Side-chain replacements in a nanobody directed at an antibiotic biosynthesis monooxygenase

The target is an antibiotic biosynthesis monooxygenase from Ktedonobacteria.

Target sequence: MMQRNDNEVTEDKVTLPPVVLINVFEVPIEKGSAFVEWWKQSSEALKKEAGFIDAKLHRSLQPGARFQFINIAHWETAESLELARTKNQEVLQSLTPGRGTPALYEITAQY

Starting nanobody, numbered sequentially along the chain: QVQLQESGGGLVQAGGSLRLSCAASGNNFRLFGYGWYRQAPGKEREFVAAIYARGITKYADSVKGRFTISRDNAKNTVYLQMNSLKPEDTAVYYCASILLGYWGQGTQVTVSS

Predicted structure:
């Protein structure tokens, strides 16, 4: 775990770019509410971690969508996300009502 | 797609040293963390060491003080210096990305008493 007070911390001379975590979820239609509550509880741990920017859970507006929910989260660096997930591994592995497929992205264009 | 290739394993006597290398293909190596894991016959794969993009390291208690993980971003390579080796360090050692799910094929380390 990285510490910035009385521990030895190697200062990074290279600026690391931000990343976007997109996790698409297959969730049985009857478990949608339980999935949202699971997401809220999991996010309480992650939102406290260094480098967390935000996370938004999106529900599909289309009936019968394969990916009923999509989480989009922004982190200051891939390293911050890596450290946060490692620190909170047990909470993130708690029983989920759905199946996630996560991937990492960079913002390559925006308006 | 990232490919990870380990090298440097072999047979060594207890108390000896080995240096493992893990070469990563592709761009963006400098942005991500990597780790070493090991699996002895009949046992679960276990964490050994990790190094993050900014050089922060973490170690399993069983190897602290004996193993040193490092990285060279110019060569896209992660290293594991293993000193004071013990027979219980015998395993196949795997290099892996911490977050991206890429794994090498492994390199055998055998420590004889």
């Amino acid at each position: 775990m990285m510490q910035r007070n009385d521990n030895e911390v190697t200062e990074d001379k290279v600026t690391l770019p931000p990343v976007v975590l997109i996790n698409v979820f297959e969730v049985p239609i009857e478990k949608g509410s339980a999935f949202v509550e699971w997401w809220k509880q999991s996010s309480e741990a992650l939102k406290k971690e260094a480098g967390f920017i935000d996370a938004k859970l999106h529900r599909s507006l289309q009936p019968g969508a394969r990916f009923q929910f999509i989480n989009i989260a922004h982190w200051e660096t891939a390293e911050s996300l890596e450290l946060a997930r490692t620190k909170n591994q047990e909470v993130l592995q708690s029983l989920t009502p759905g199946r996630g497929t996560p991937a990492l992205y960079e913002i390559t264009a925006q308006y | 797609q990232v490919q990870l290739q380990e090298s440097g394993g072999g047979l060594v006597q207890a108390g000896g040293s080995l240096r493992l290398s893990c070469a990563a293909s592709g761009n963006n190596f400098r942005l991500f963390g990597y780790g070493w894991y090991r699996q002895a016959p009949g046992k679960e794969r276990e964490f050994v060491a990790a190094i993050y993009a900014r050089g922060i390291t973490k170690y399993a208690d069983s190897v602290k003080g004996r193993f040193t993980i490092s990285r060279d971003n110019a060569k896209n390579t992660v290293y594991l210096q293993m000193n004071s080796l013990k027979p219980e360090d015998t395993a196949v050692y795997y290099c892996a990305s911490i977050l991206l799910g890429y794994w090498g094929q492994g390199t055998q380390v055998t420590v004889s008493s």

None of these binders has been made or assayed, and all structures and binding effects are predictions.

Carrying R30→S/K58→W, in CDR1 and CDR2 respectively, the nanobody is predicted to bind worse than the starting sequence, which serves as the reference until a design surpasses it. Two positive charges give way to a small hydroxyl and a bulky indole. Neither sequence has a reliable placement on the target, so contacts cannot explain the decline, and neither replacement is kept.

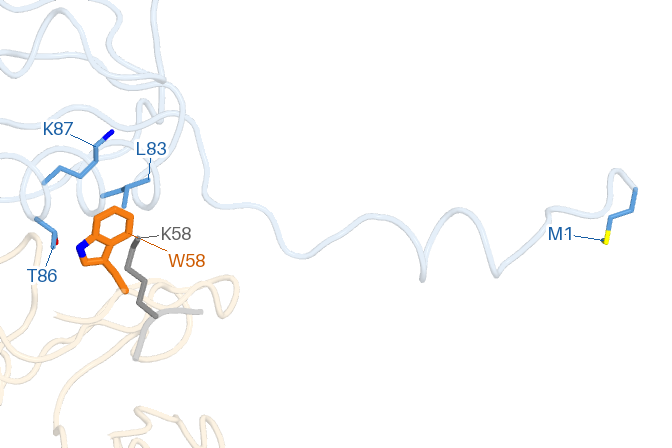
K58→W beside target residues L83, T86 and K87, with the old side chain in gray, the new one in orange and the target's residues in blue. The close-ups each come from a single predicted structure, whose polar contacts are dashed; some don't hold up in repeat predictions, and the text doesn't count them.

The next design evaluates R54→L in CDR2 and is expected to bind more weakly than the reference. Leucine offers a nonpolar surface in place of arginine's charge and hydrogen-bond donors. The binding geometry is uncertain both before and after, so the loss cannot be traced to a particular partner. R54 stays.

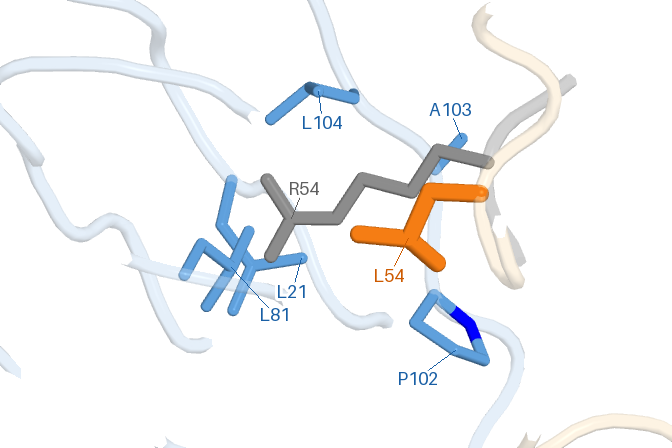
R54→L with target residues L21, L81, P102 and L104, the old binder laid onto the new pose.

Swap in A53→N, at the neighboring CDR2 position, and the nanobody ends up a weaker binder in the model. A methyl group becomes a larger, polar amide, which needs both room and hydrogen-bond partners if it is buried. With no dependable pose for either sequence, it is unclear whether either need matters here. Alanine is retained.

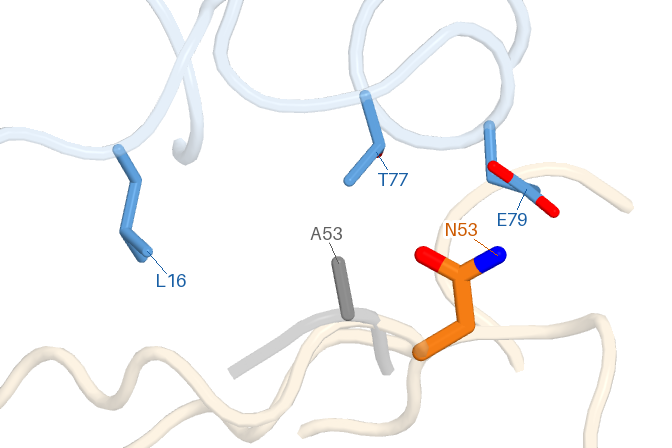
A53→N near target residues L16, T77 and E79.

G55→Q, also in CDR2, is expected to strengthen the complex with the target. The nanobody now adopts a well-defined pose, although Q55 itself makes no consistent contact. The benefit may be indirect, since replacing glycine narrows the conformations open to a loop and could favor one that fits. This design becomes the reference.

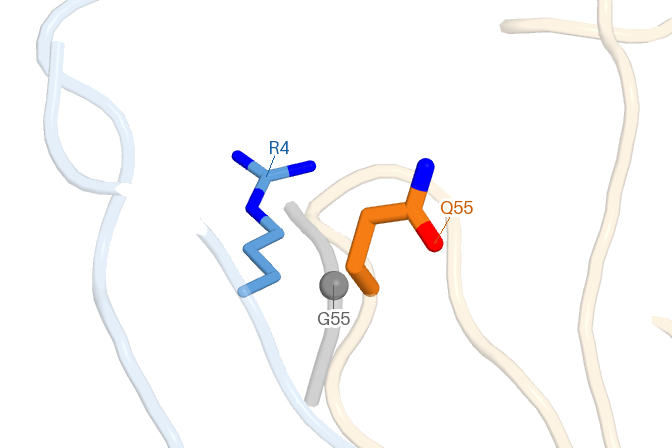
G55→Q shown with target residue R4.

With L100→Y in CDR3, predicted binding suffers. In the reference, the nanobody's L100 rests against L104 on a target strand, a nonpolar pairing of two leucines. With tyrosine, the complex can no longer be placed with confidence. The longer, more rigid ring and its hydroxyl may fit this spot poorly, and L100 is kept.

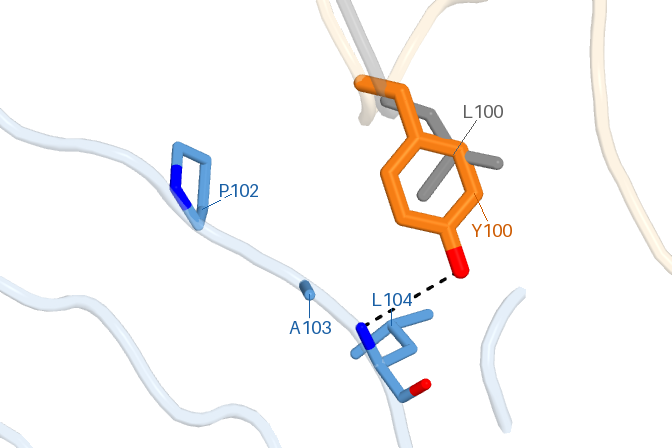
L100→Y beside target residues P102, A103 and L104.

Carrying I98→L in CDR3, the nanobody is predicted to bind much like the reference. Both isomers lie against E82 on a target helix. They have the same volume and differ in where they branch, a distinction to which this contact appears insensitive. The reference keeps I98.

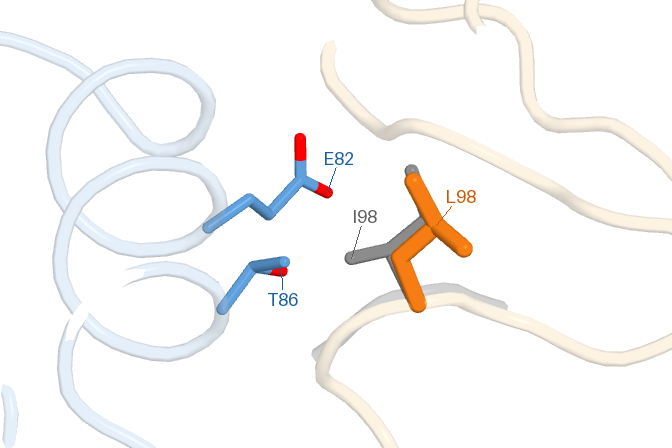
I98→L with target residues E82 and T86.

The design with L99→F, in the same loop, is modelled as binding more strongly than the reference. Leucine touches target residues L81, E82, R85 and L104. Phenylalanine keeps all of these but E82 and also reaches L21 and P102, spanning the helix and the adjacent strands. Its broad ring probably fills this largely hydrophobic pocket more completely.

The gain comes despite losses elsewhere. The nanobody's R54 gives up a hydrogen bond to the backbone of target V14 and a salt bridge with target E79, and its L100 leaves target L104. F99 is carried forward with Q55 in the new reference.

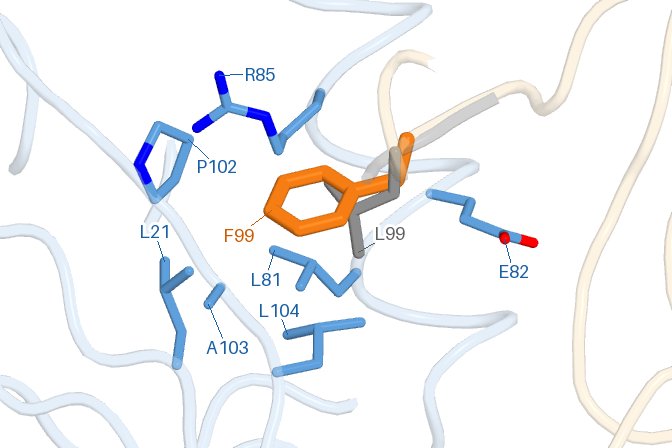
L99→F among target residues L21, L81, R85, P102 and L104.

Swap in A53→R/R54→T and the nanobody ends up a far weaker predicted binder. In the reference, both CDR2 residues nestle against target L16 and E79, and both hydrogen-bond to E79 through their backbones. The variant has no reliable pose. So close an approach may leave little room for arginine at 53, while threonine at 54 offers less surface for packing. The two effects cannot be separated, and neither replacement is kept.

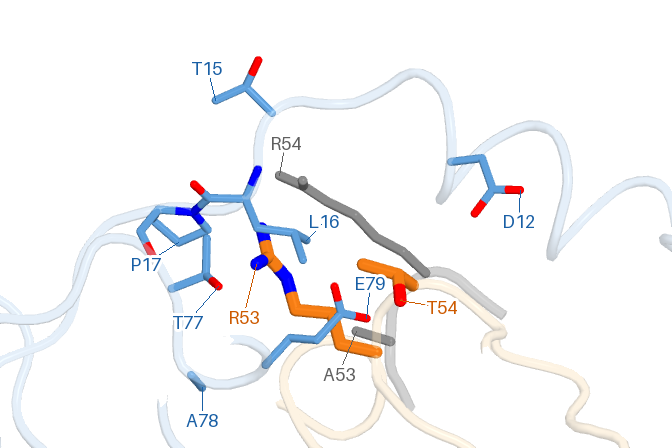
A53→R/R54→T near target residues L16, P17 and E79, the variant laid onto the reference pose.

Y52→N/R54→Y, again in CDR2, is expected to weaken the complex greatly. The nanobody's Y52 lies across E79, E82 and L83 of the target helix and hydrogen-bonds to T86, while its R54 sits against target L16 and E79. After the replacements, the placement becomes uncertain. Asparagine cannot cover the area of a ring, and tyrosine lacks arginine's charge and flexibility, so either or both could be responsible. The reference stands.

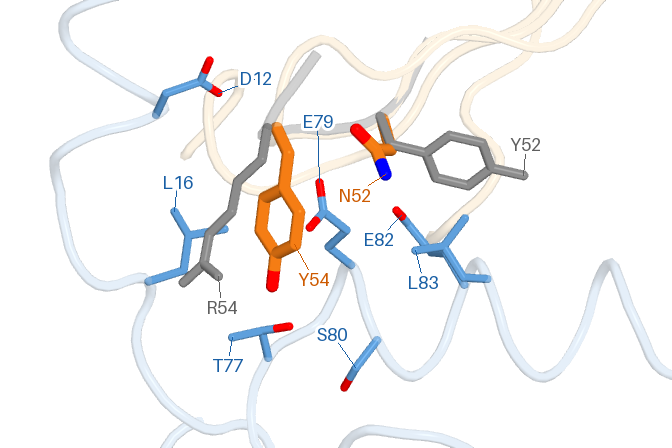
Y52→N/R54→Y with target residues L16, E79, E82 and L83, the variant laid onto the reference pose.

In the case of L31→M in CDR1, computed binding suffers severely. L31 leans on P17 in a target loop, whereas the methionine design finds no trustworthy pose. Both side chains are hydrophobic, so the branched shape of leucine may be what suits the proline ring, although this contact alone hardly accounts for so large a drop. L31 remains.

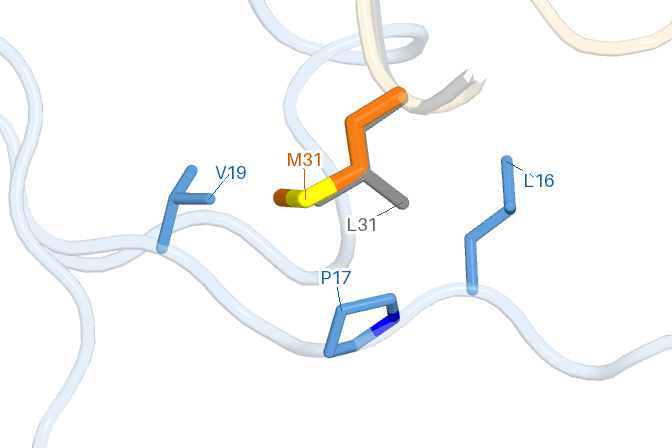
L31→M beside target residues L16, P17 and V19, the variant laid onto the reference pose.

Carrying Y52→F/Q55→R in CDR2, the nanobody is predicted to bind far better than the reference. F52 preserves the tyrosine's packing on target E79, E82 and L83 and gives up the hydrogen bond to T86. Where Q55 had no lasting partner, R55 grazes target E8 and E79, bringing a positive charge near two carboxylates.

Farther away, the nanobody's framework residue Y37 gains a hydrogen bond to the backbone of target L92 and settles against Q93 and L95. The pair of replacements may let the whole domain seat more fully, though neither can be credited alone. Both enter the new reference.

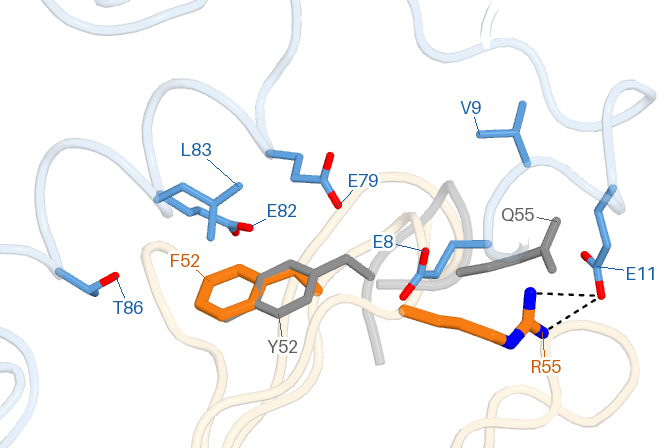
Y52→F/Q55→R with target residues E8, E79, E82, L83 and T86.

The design evaluating R30→H in CDR1 is expected to bind much more weakly than the reference. Arginine brushes V14, T15 and L16 in a target loop, while the shorter, mostly neutral histidine only skims L16. The nanobody's L100 regains target L104, but its Y37 loses the hydrogen bond to target L92 and the packing on Q93 and L95. Arginine's reach or charge may therefore help orient the binder, despite its light contacts. R30 is retained.

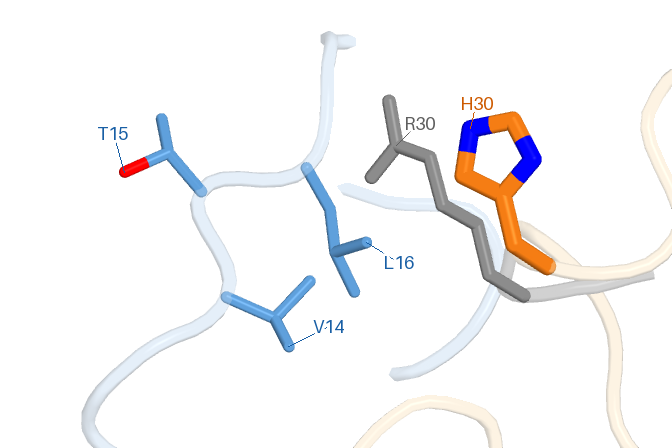
R30→H beside target residues V14, T15 and L16.

Swap in G33→Q, also in CDR1, and the nanobody ends up a much weaker binder in the prediction. G33 forms a backbone hydrogen bond with target E82, and with glutamine no dependable pose remains. Glycine lets the main chain come very close to the helix, so an added side chain plausibly obstructs that approach or distorts the loop. G33 stays.

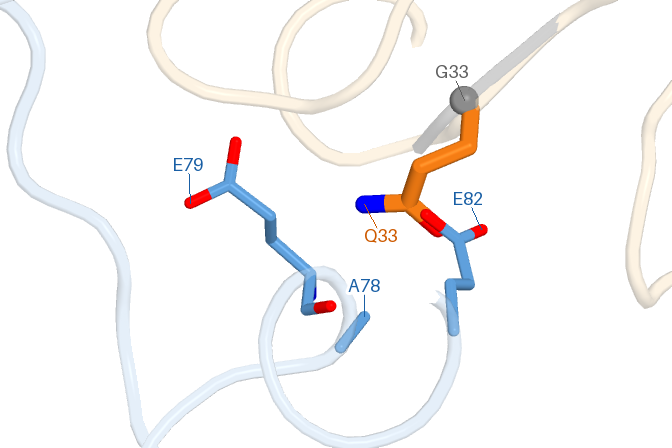
G33→Q near target residues A78, E79 and E82, the variant laid onto the reference pose.

F52→R/I98→L, spanning CDR2 and CDR3, is expected to weaken the complex sharply. In the reference, F52 covers target E79, E82 and L83, and I98 also adjoins E82. The variant cannot be positioned reliably. Because I98→L alone made little difference in an earlier background, R52 is the likelier cause. Although it faces two glutamates, the position seems to need a flat hydrophobic surface more than a complementary charge. Neither replacement is adopted.

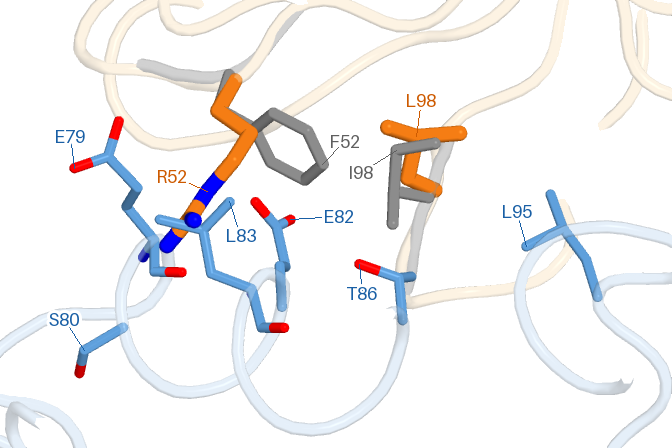
F52→R/I98→L with target residues E79, E82, L83 and T86, the variant laid onto the reference pose.

As for G33→H/I98→F, in CDR1 and CDR3, predicted binding suffers heavily. Both original residues meet target E82, G33 through its backbone and I98 by packing, and the design with two rings has no well-defined pose. Crowding around E82 would be consistent with the result for G33→Q, but the effect of F98 by itself is unknown. The reference is unchanged.

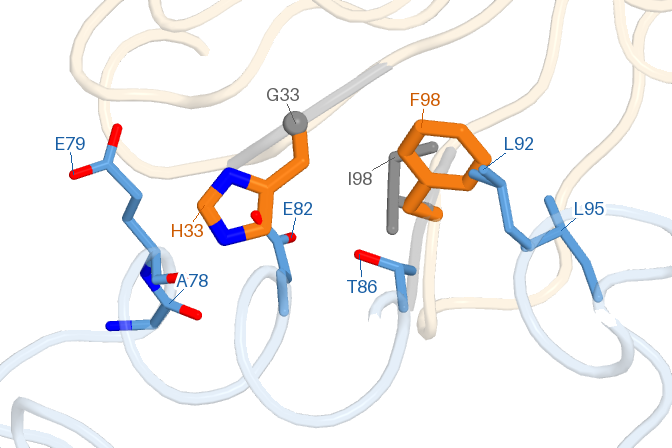
G33→H/I98→F around target residues A78, E82 and T86, the variant laid onto the reference pose.

Carrying R30→N in CDR1, the nanobody is predicted to bind far worse than the reference. Like histidine, asparagine keeps only a glancing contact with target L16 and misses V14 and T15. The nanobody's Y37 again detaches from target L92, Q93 and L95, and a new salt bridge between its R55 and target D12 does not compensate. Two shorter side chains thus give a similar pattern, supporting a role for length or positive charge at 30. Arginine is kept.

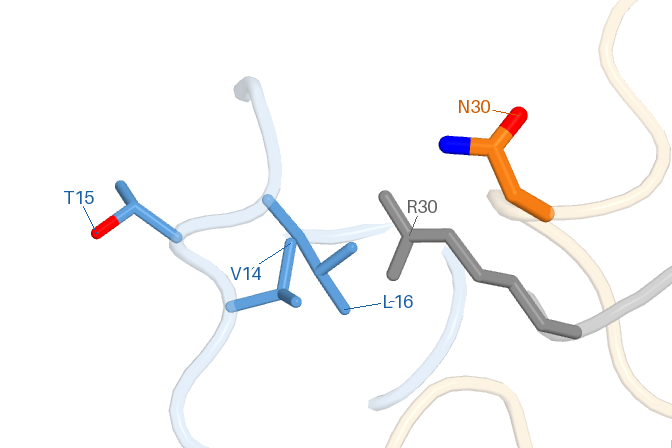
R30→N beside target residues V14, T15 and L16.

The charge reversal R55→E in CDR2 gives a design modelled as binding much more weakly than the reference. Arginine lightly touches target E8 and E79, whereas glutamate retains only a marginal contact with E79. The pose shifts, and the nanobody's Y37 loses its hold on target L92, Q93 and L95. Repulsion from the nearby acidic residues is a reasonable explanation, since charges can act without tight packing. R55 remains.

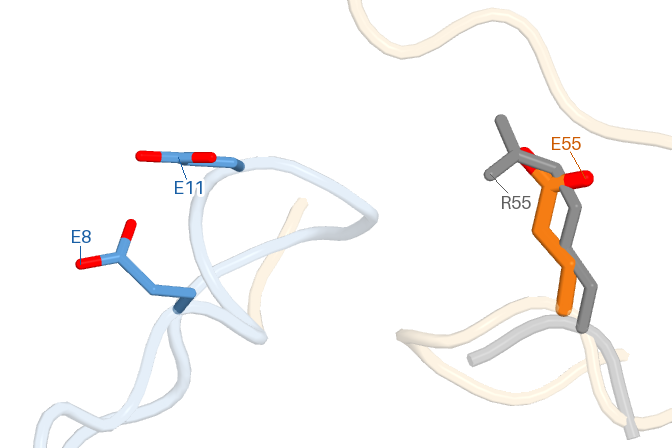
R55→E with target residues E8 and E11.

Swap in F52→H in CDR2 and the nanobody ends up a far weaker predicted binder. Phenylalanine lies over target E79, E82 and L83, while histidine leaves the placement unresolved. An aromatic ring alone is evidently not enough. The smaller, more polar imidazole probably covers L83 and the glutamates' aliphatic stems less well than the six-membered ring of phenylalanine or tyrosine. F52 is retained.

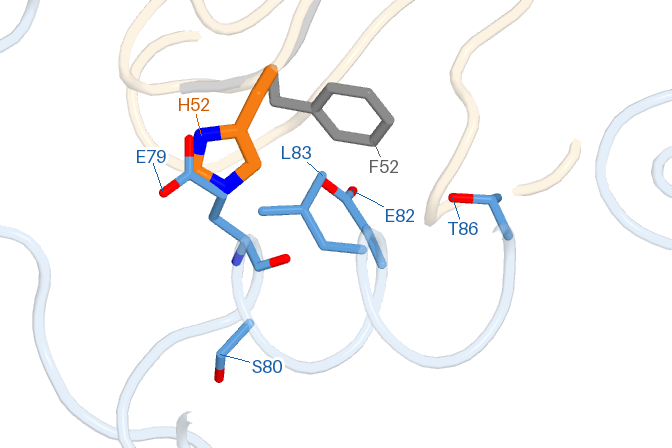
F52→H near target residues E79, E82 and L83, the variant laid onto the reference pose.

The best design overall carries Y52→F/G55→R/L99→F relative to the start, with position 55 having passed through glutamine. It is predicted to bind far better than the starting nanobody and has a confidently modelled interface.

Final sequence: QVQLQESGGGLVQAGGSLRLSCAASGNNFRLFGYGWYRQAPGKEREFVAAIFARRITKYADSVKGRFTISRDNAKNTVYLQMNSLKPEDTAVYYCASIFLGYWGQGTQVTVSS

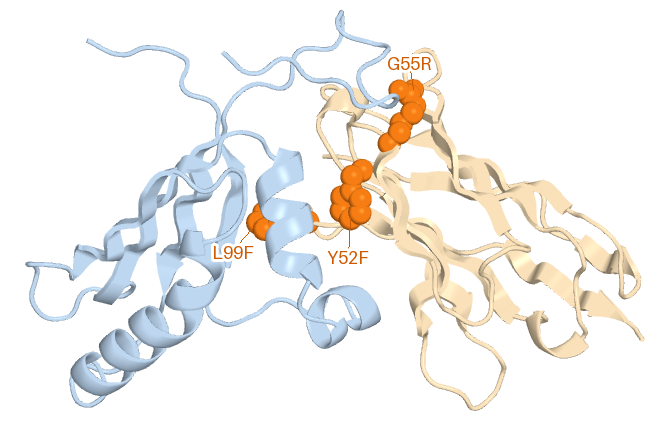
The whole final complex, with the target in pale blue, the binder in pale orange and the side chains that differ from the start as orange spheres.

The predictions favor a binder that covers the target's helical stretch from A78 to T86 and extends to the hydrophobic patches around it. At nanobody position 99, they prefer phenylalanine to leucine for the pocket formed by target L21, L81, E82, R85, P102 and L104. At 52, they favor a six-membered aromatic ring over target E79, E82 and L83. They also favor glycine at 33, alanine at 53 and arginine at 54, whose backbones hydrogen-bond to the target's E82 and E79. Leucine suits 31, against target P17, and either isoleucine or leucine appears acceptable at 98.

At the margins, arginine is preferred at nanobody positions 30 and 55, even though both touch the target only lightly. The modelled interface is completed by the nanobody's F32 on target A78 and L104, its I56 on L83, its K58 hydrogen-bonded to T86, and its framework residues Y37, F47 and W103 on the patch formed by target L92, Q93 and L95. The predictions argue against added bulk at 33 or 53, small or charged side chains at 52, methionine at 31, tyrosine at 100, shorter neutral residues at 30 and a negative charge at 55. They also warn against changes that pull Y37 off the target, a loss seen only in designs expected to bind much more weakly.